# A nanobody against a Bacillota single-stranded DNA-binding protein

Take a look at one phenylalanine, placed just where the target's last strand gives way to its tail. It lies between two kinds of surface, a folded sheet and a run of loop residues, and our nanobody reaches across both. The target is a single-stranded DNA-binding protein from Bacillota, possibly just one domain of it.

Target sequence: MNKVMLIGRICNDLKKKYIGDSTVVQVSLAVQRRFKNSKNEYDTDFVQCELWGHNADFLEKNFSKGDMVAFEGAIRNNNYEKDGVKHYSNKIVVESVYFTGSTLMKKKQ

Starting nanobody: QVQLVESGGGLVQPGRSLRLSCAASGYTISRYFMAWYRQAPGKQRELVASILGSFFTEYADSVKGRFTISRDNGKNTVYLQMNSLKPEDTAVYYCNVKFGDYWGQGTQVTVSS

Here is the predicted structure of the unmutated complex.
């Protein structure tokens, strides 16, 4: 089982890119931690998310930078090599996109 | 346009149960982060329960184990099953999209001898 639920704010401008016949959108999602740190402040995790095809089209059409969104997806490898050094990383591949009240407010403009 | 209509409130004795309904129109409710809130007289509105996607639910500590949020996508309706009701549960209950600013009339729940 590999399943993730994220609720956060979109940190970047949504740009739909084409890789062959497929569309992709890259998203950095700001997810606030539930508990305050030693400075009485909430820390933020920036989670790298990737949407393909219909999900990429749907997100680009319906959302913008600063919007709150919910993602259901899975953790995938995002490893790369630079200057002979391997870097081990992860990304979230999004399977479903959900609205919150912030999106509803924007549509009423 | 999205409309949310709460129903199922009433006057009940302590220890009894009620089931609240939230009927939605305008959008498919399963695409939204949905929640139940309540507000007692003289108090701030508080989150009671929320539901998102295929597996996420969240409950206020005061209702855990007694209340259950659920959804029927075929009926485009969110439910709140409230068991073992206490006088402290007396409030107006509201359904909303989580982080939404618009509030309906709600449904009154009164738990009293």
């Amino acid at each position: 089982m590999n399943k993730v639920m994220l609720i956060g704010r979109i940190c970047n401008d949504l740009k739909k890119k084409y890789i062959g016949d497929s569309t992709v959108v890259q998203v950095s999602l700001a997810v606030q931690r539930r508990f305050k740190n030693s400075k009485n402040e909430y820390d933020t995790d920036f989670v790298q998310c990737e949407l393909w095809g219909h999900n990429a089209d749907f997100l680009e059409k319906n959302f913008s930078k600063g919007d709150m969104v919910a993602f259901e997806g899975a953790i995938r490898n995002n490893n790369y090599e630079k200057d002979g050094v391997k870097h081990y990383s992860n990304k979230i591949v999004v399977e479903s996109v959900y609205f919150t009240g912030s999106t509803l407010m924007k549509k009423k403009q | 346009q999205v409309q949310l209509v709460e129903s199922g409130g009433g006057l009940v004795q302590p220890g009894r149960s009620l089931r609240l309904s939230c009927a939605a129109s305008g959008y498919t409710i399963s695409r939204y982060f949905m929640a139940w809130y309540r507000q007692a007289p003289g108090k701030q509105r508080e989150l009671v329960a929320s539901i998102l996607g295929s597996f996420f639910t969240e409950y206020a500590d005061s209702v855990k184990g007694r209340f259950t949020i659920s959804r029927d996508n075929g009926k485009n309706t969110v439910y709140l099953q409230m068991n073992s009701l206490k006088p402290e549960d007396t409030a107006v209950y509201y359904c909303n999209v989580k982080f939404g600013d618009y509030w309906g009339q709600g449904t009154q729940v009164t738990v009293s001898s």

Every structure and binding outcome here is a computational estimate, and none has been measured. Numbering runs sequentially along each chain, without an antibody scheme, which makes our landmark the target's Phe99. Replacements are always in the nanobody, and each variant is compared with the template, the best design so far.

## 1. Arg31→Asn and Gly100→Tyr

We begin with Arg31→Asn in CDR1 and Gly100→Tyr in CDR3. This variant is expected to be a stronger binder, and it becomes the template.

Arg31 lies against target Phe58 and pairs backbones with target Phe99. Asparagine keeps the pairing, shifts its packing to Phe99 and hydrogen-bonds to the backbone of target Val97. Where glycine only grazes target Gly101, tyrosine packs against Gly101, Leu104 and Met105 and hydrogen-bonds to the backbones of Gly101 and Thr103. Some backbone bonds elsewhere disappear. A ring with a polar tip plausibly suits this loop, though we cannot divide the credit between the replacements.

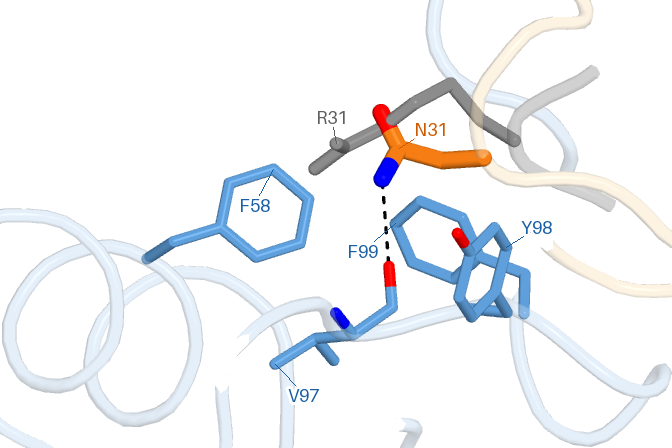
Arg31→Asn beside target Phe58, Val97 and Phe99, with the old side chain gray, the new one orange and target residues blue. Throughout, dashed lines are the polar contacts of just the one model drawn; the text counts only contacts that most of the models share.

## 2. Tyr27→Leu and Phe55→Leu

With Tyr27→Leu in CDR1 and Phe55→Leu in CDR2, the variant scores far below the template. Tyr27 rests on the target's tail, from Met105 to Lys107, while Phe55 covers target Lys3, Val4, Met5 and Glu72. Leucine keeps a hydrophobic side chain at each position but gives up the flat ring. No reliable complex emerges, and either replacement could be responsible.

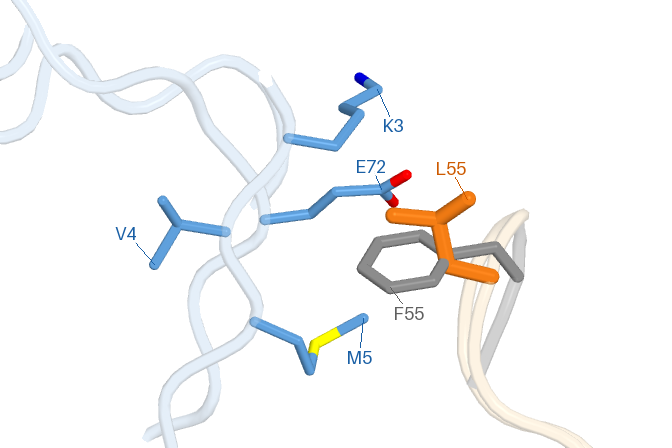
Phe55→Leu beside target Lys3, Val4, Met5 and Glu72.

## 3. Phe33→Pro

Phe33→Pro, in CDR1, is expected to be a much weaker binder. The phenylalanine only brushes target Ile7 and Phe99 in this template, yet the variant finds no convincing placement. Those light contacts hardly explain it. Proline removes a backbone NH and restricts the chain, so it may distort the neighboring binding residues.

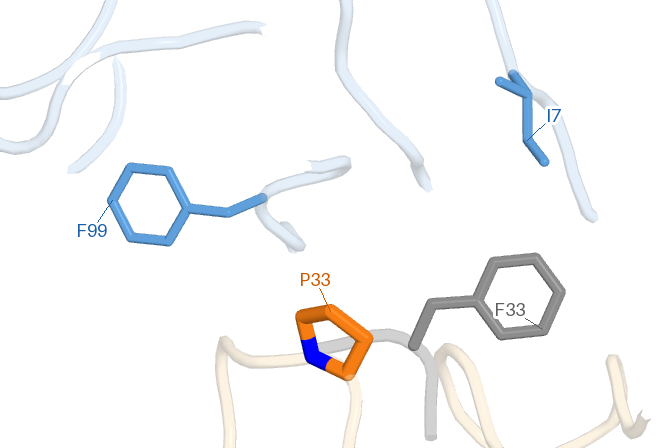
Phe33→Pro with target Ile7 and Phe99.

## 4. Tyr32→Ile

Next door in CDR1, Tyr32→Ile falls far below the template. Notice what tyrosine does here: it packs against target Phe99 and Met105 and hydrogen-bonds to the backbone of target Lys106. Isoleucine is shorter and has no hydroxyl, so it probably cannot span these partners. The prediction leaves its binding position uncertain.

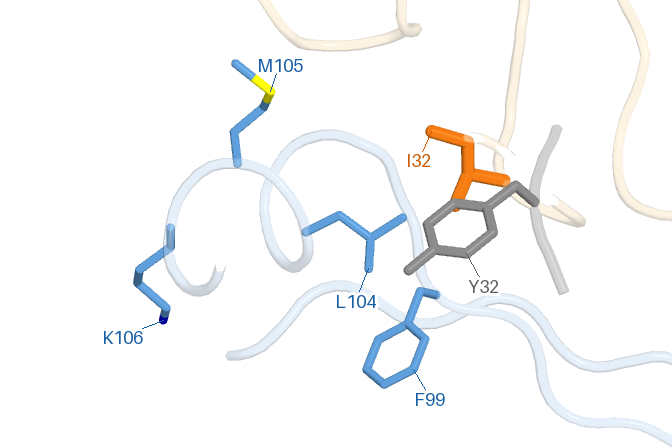
Tyr32→Ile among target Phe99, Leu104, Met105 and Lys106.

## 5. Asn31→Ile and Phe55→Met

Pair Asn31→Ile in CDR1 with Phe55→Met in CDR2, and we expect a much weaker binder. Isoleucine lacks the polar side chain that asparagine presents near target Val97. Methionine puts a flexible chain in place of the ring over target Lys3, Met5 and Glu72. With no trustworthy complex to inspect, we cannot separate their effects.

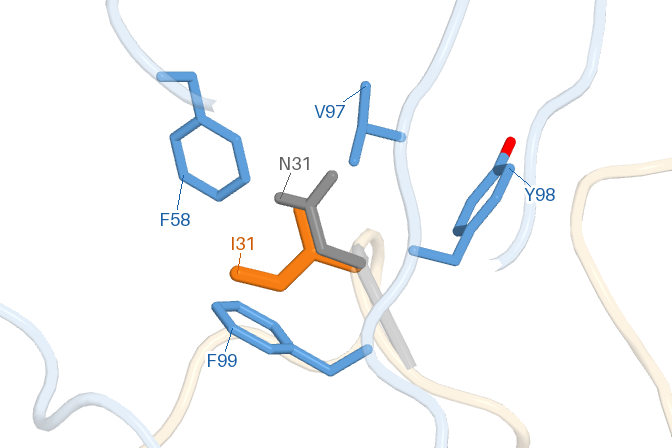
Asn31→Ile near target Phe58, Val97, Tyr98 and Phe99.

## 6. Gly53→Tyr

Gly53→Tyr, in CDR2, scores far below the template. Glycine sits close to target Met5, Glu72 and Tyr98 while making little contact, which might look like room to fill. But the tyrosine variant has no credible docking arrangement. The ring may crowd the sheet, or the loop may need glycine's backbone freedom.

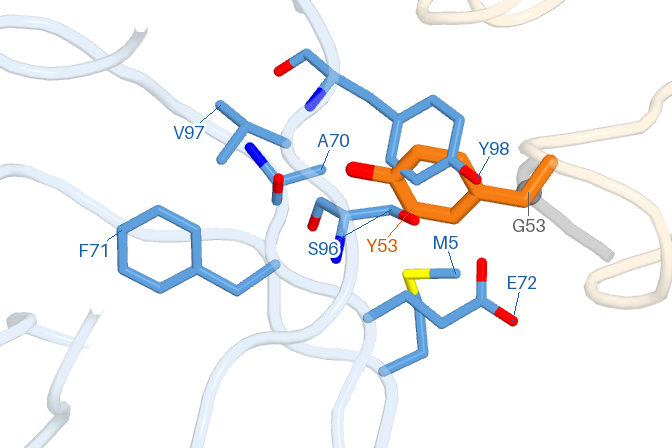
Gly53→Tyr near target Met5, Glu72 and Tyr98, with the variant laid onto the template's pose.

## 7. Leu52→Pro and Tyr100→Leu

The combination of Leu52→Pro in CDR2 and Tyr100→Leu in CDR3 is expected to bind far more weakly. Leu52 covers a hydrophobic patch made of target Met5, Ile7, Ala70 and Tyr98, and proline could both uncover it and bend the loop. At position 100, leucine has no hydroxyl to offer the target's backbone. The complex is too uncertain to tell us which matters more.

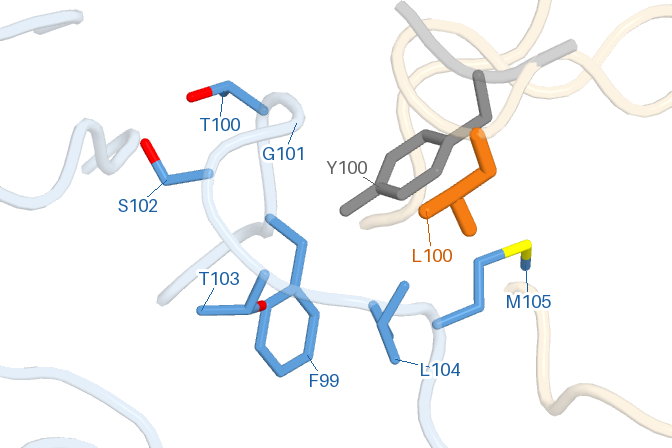
Tyr100→Leu along target Phe99 through Met105, with the variant laid onto the template's pose.

## 8. Tyr32→Asn

Back in CDR1, Tyr32→Asn lands far below the template, with no dependable binding geometry. Asparagine can form hydrogen bonds, but it probably lacks the reach to meet target Lys106 and the surface to cover target Phe99 and Met105. Polarity alone does not seem to stand in for tyrosine.

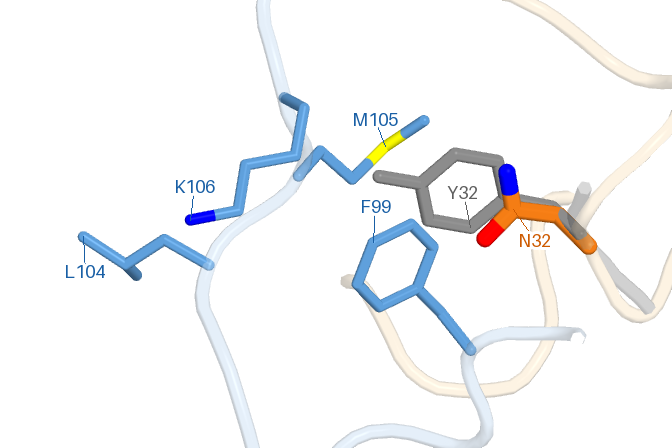
Tyr32→Asn with target Phe99, Met105 and Lys106, the variant overlaid on the template's pose.

## 9. Asn31→Thr

Asn31→Thr, also in CDR1, scores about level with the template, so we keep asparagine. Threonine loses the hydrogen bond to target Val97 but retains both the packing and the backbone pairing with target Phe99. That suggests the Val97 bond is dispensable, at least when another small polar residue takes this place.

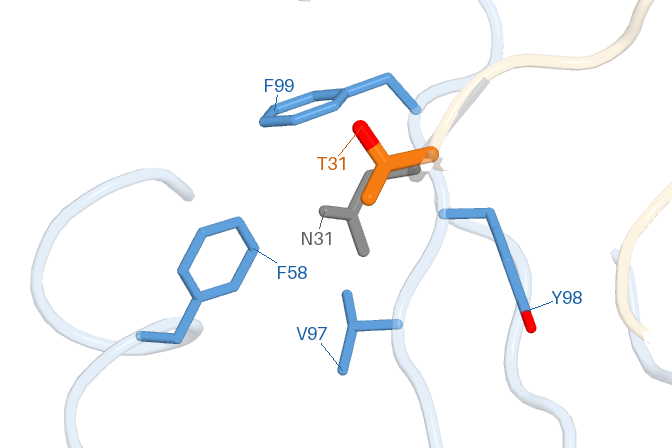
Asn31→Thr beside target Phe58, Val97 and Phe99.

## 10. Gly26→Trp and Tyr32→Leu

Gly26→Trp and Tyr32→Leu, both in CDR1, give what is expected to be a far weaker binder. Gly26 only skims target Lys107 and Lys108, and tryptophan adds considerable bulk there. Leucine removes the ring and hydroxyl that engage target Phe99, Met105 and Lys106. No clear binding mode appears. Earlier results make position 32 a sufficient suspect, so we learn little about tryptophan.

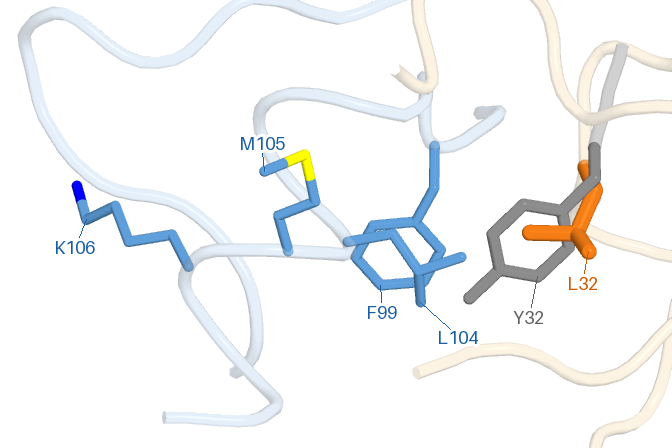
Tyr32→Leu with target Phe99, Leu104, Met105 and Lys106.

## 11. Tyr27→Thr

Tyr27→Thr, in CDR1, scores above the template and takes its place.

Tyrosine lies along target Met105, Lys106 and Lys107. The smaller threonine keeps the Met105 contact and adds a hydrogen bond to the backbone of Lys106. Around it, the interface adjusts: nanobody Val2 meets target Lys107, Asn31 meets target Phe58, and Phe33 meets target Met5, while Leu52 loses contact with target Met5, Ile7 and Ala70. A compact polar residue may let the tail settle more favorably against the nanobody.

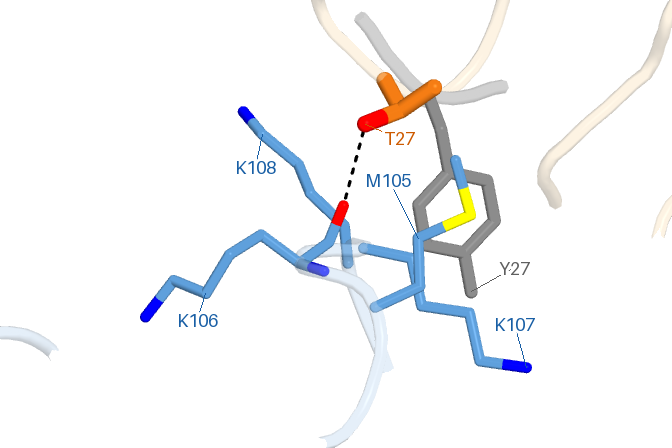
Tyr27→Thr beside target Met105, Lys106, Lys107 and Lys108.

## 12. Tyr32→Leu and Phe55→Leu

On the new template, Tyr32→Leu in CDR1 with Phe55→Leu in CDR2 scores far lower. Tyr32 still links target Phe99 to Met105 and Lys106, and Phe55 now rests on target Lys3 and Glu72. Without those rings, the prediction cannot settle on a complex. Leucine probably makes a poor substitute at position 32, which obscures its effect at 55.

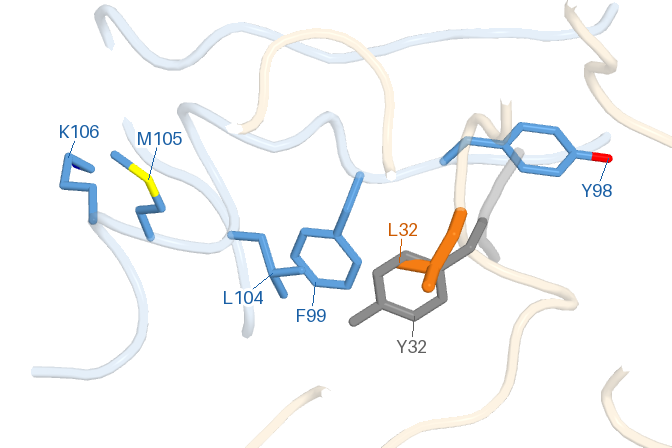
Tyr32→Leu near target Tyr98, Phe99, Met105 and Lys106.

## 13. Asn31→Tyr and Tyr32→Phe

Now take Asn31→Tyr with Tyr32→Phe, neighbors in CDR1. We expect a much weaker binder.

Tyr31 keeps the contacts with target Phe58 and Phe99 but drops the bond to target Val97. Phe32 still touches target Phe99, yet loses Met105 and the bond to Lys106. Nanobody Val2 and Thr27 also lose their packing against the tail, although Leu52 regains contacts on the sheet. Since the Val97 bond appeared dispensable earlier, the missing hydroxyl at 32 is an attractive explanation, but added bulk at 31 could contribute.

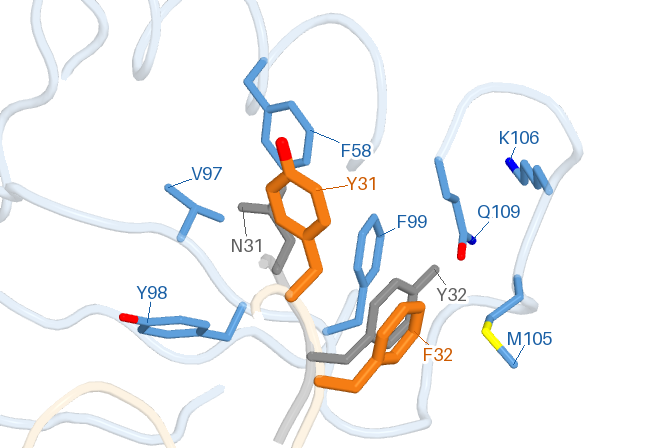
Asn31→Tyr and Tyr32→Phe with target Phe58, Val97, Phe99, Met105 and Lys106.

## 14. Tyr32→Lys

Tyr32→Lys in CDR1 comes in far below the template, and its placement on the target is unresolved. Lysine has length and can donate hydrogen bonds, but offers no flat face to target Phe99 and Met105. Its charge may also be unwelcome beside a lysine-rich tail. As with the other replacements here, it supplies only part of tyrosine's chemistry.

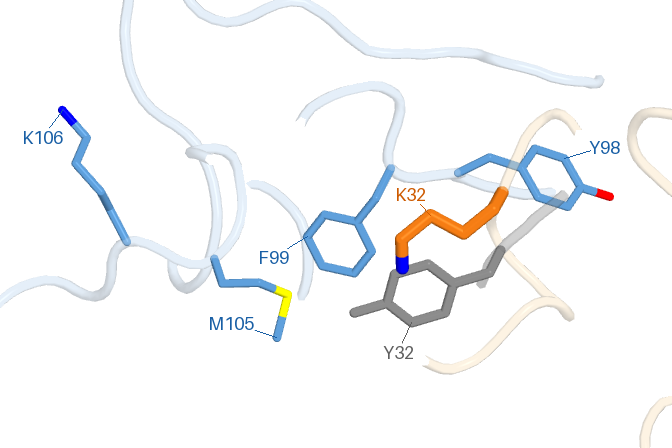
Tyr32→Lys beside target Tyr98, Phe99, Met105 and Lys106.

## 15. Tyr100→Lys

In CDR3, Tyr100→Lys is expected to be a far weaker binder. Tyrosine packs against target Phe99, Gly101 and Met105 and bonds to the backbones of Gly101 and Thr103. Lysine makes only glancing contact with target Thr100 and Met105. Nanobody Val2 and Thr27 lose their packing on the tail too, suggesting that this tyrosine helps position the tail for other residues.

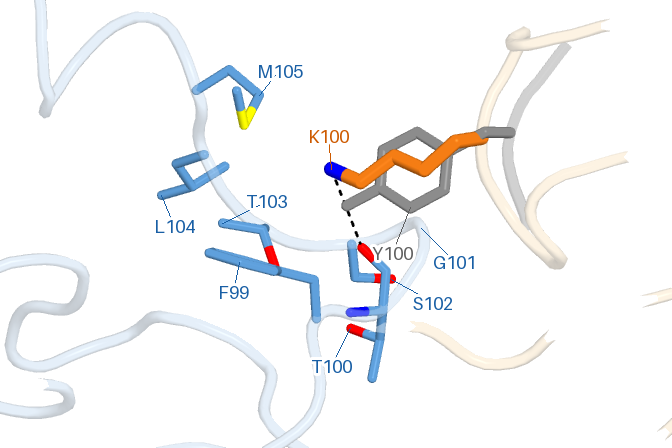
Tyr100→Lys along the target segment from Phe99 to Met105.

## 16. Phe99→Tyr

Replacing the nanobody's own Phe99 in CDR3, Phe99→Tyr, leaves the score essentially unchanged, and the template stays. Either ring packs against target Thr100. The added hydroxyl finds no hydrogen-bonding partner on the target, which may be why it makes so little difference.

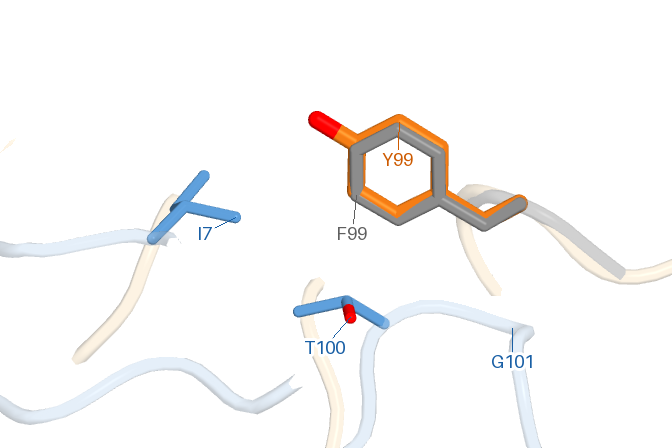
Nanobody Phe99→Tyr near target Ile7, Thr100 and Gly101.

## 17. Phe55→Asp and Tyr102→Trp

Phe55→Asp in CDR2, together with Tyr102→Trp in CDR3, scores far below the template. Phe55 packs against target Lys3 and Glu72, whereas aspartate hardly reaches Glu72 and shares its negative charge. Tyr102 rests on target Met105, but tryptophan makes no consistent contact. Nanobody Val2 and Thr27 again lose their tail packing. Both ends of the interface suffer, so we cannot blame one replacement.

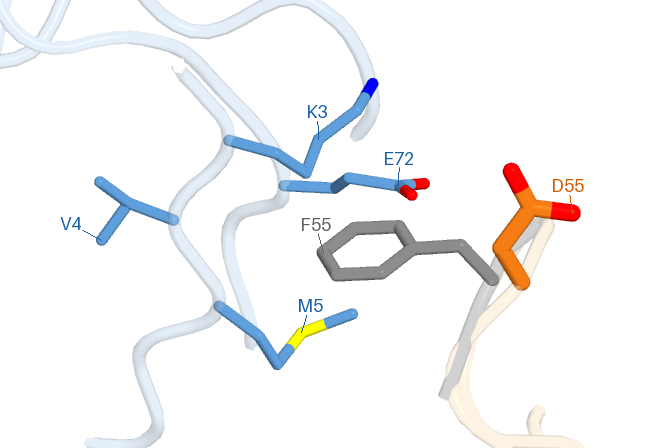
Phe55→Asp beside target Lys3, Val4, Met5 and Glu72.

## What this target wants from a binder

The best design is variant 11, carrying Tyr27→Thr, Arg31→Asn and Gly100→Tyr. It is expected to be a much stronger binder than the starting nanobody, and its predicted interface is moderately confident.

Final nanobody: QVQLVESGGGLVQPGRSLRLSCAASGTTISNYFMAWYRQAPGKQRELVASILGSFFTEYADSVKGRFTISRDNGKNTVYLQMNSLKPEDTAVYYCNVKFYDYWGQGTQVTVSS

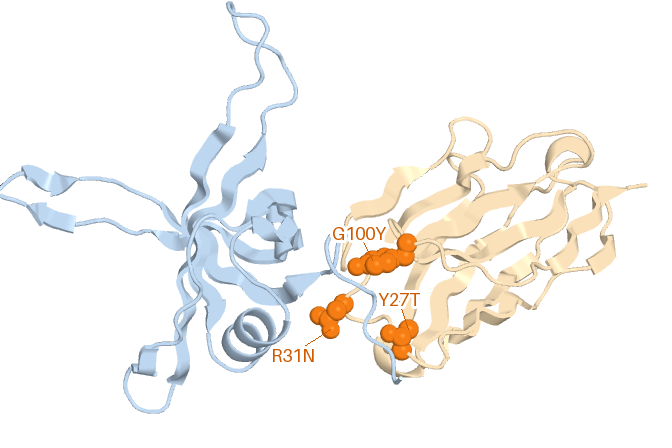
The whole final complex, target pale blue and nanobody pale orange, with side chains that differ from the start as orange spheres.

Above all, the predictions favor a binder that holds the target's tail, from Phe99 to Lys107, through both packing and backbone hydrogen bonds. Nanobody Tyr32 and Tyr100 do both jobs, and every variant that replaces either scores far lower. Together with nanobody Val2, Thr27, Val97 and Tyr102, they surround target Met105.

Small polar residues are favored alongside them: threonine at 27, bonding to target Lys106, and asparagine or threonine at 31, pairing backbones with target Phe99. Nanobody position 99 accepts phenylalanine or tyrosine.

On the sheet, nanobody Phe33 covers target Met5, Ile7, Ala70 and Tyr98, Ser54 bonds to target Glu72, and Phe55 and Phe56 add packing. Keeping Phe55 is prudent, although it is never replaced alone.

Finally, the predictions argue against proline at 33, a large ring at 53, and trading the tyrosine at 32 or 100 for a side chain that is merely hydrophobic, polar or positively charged.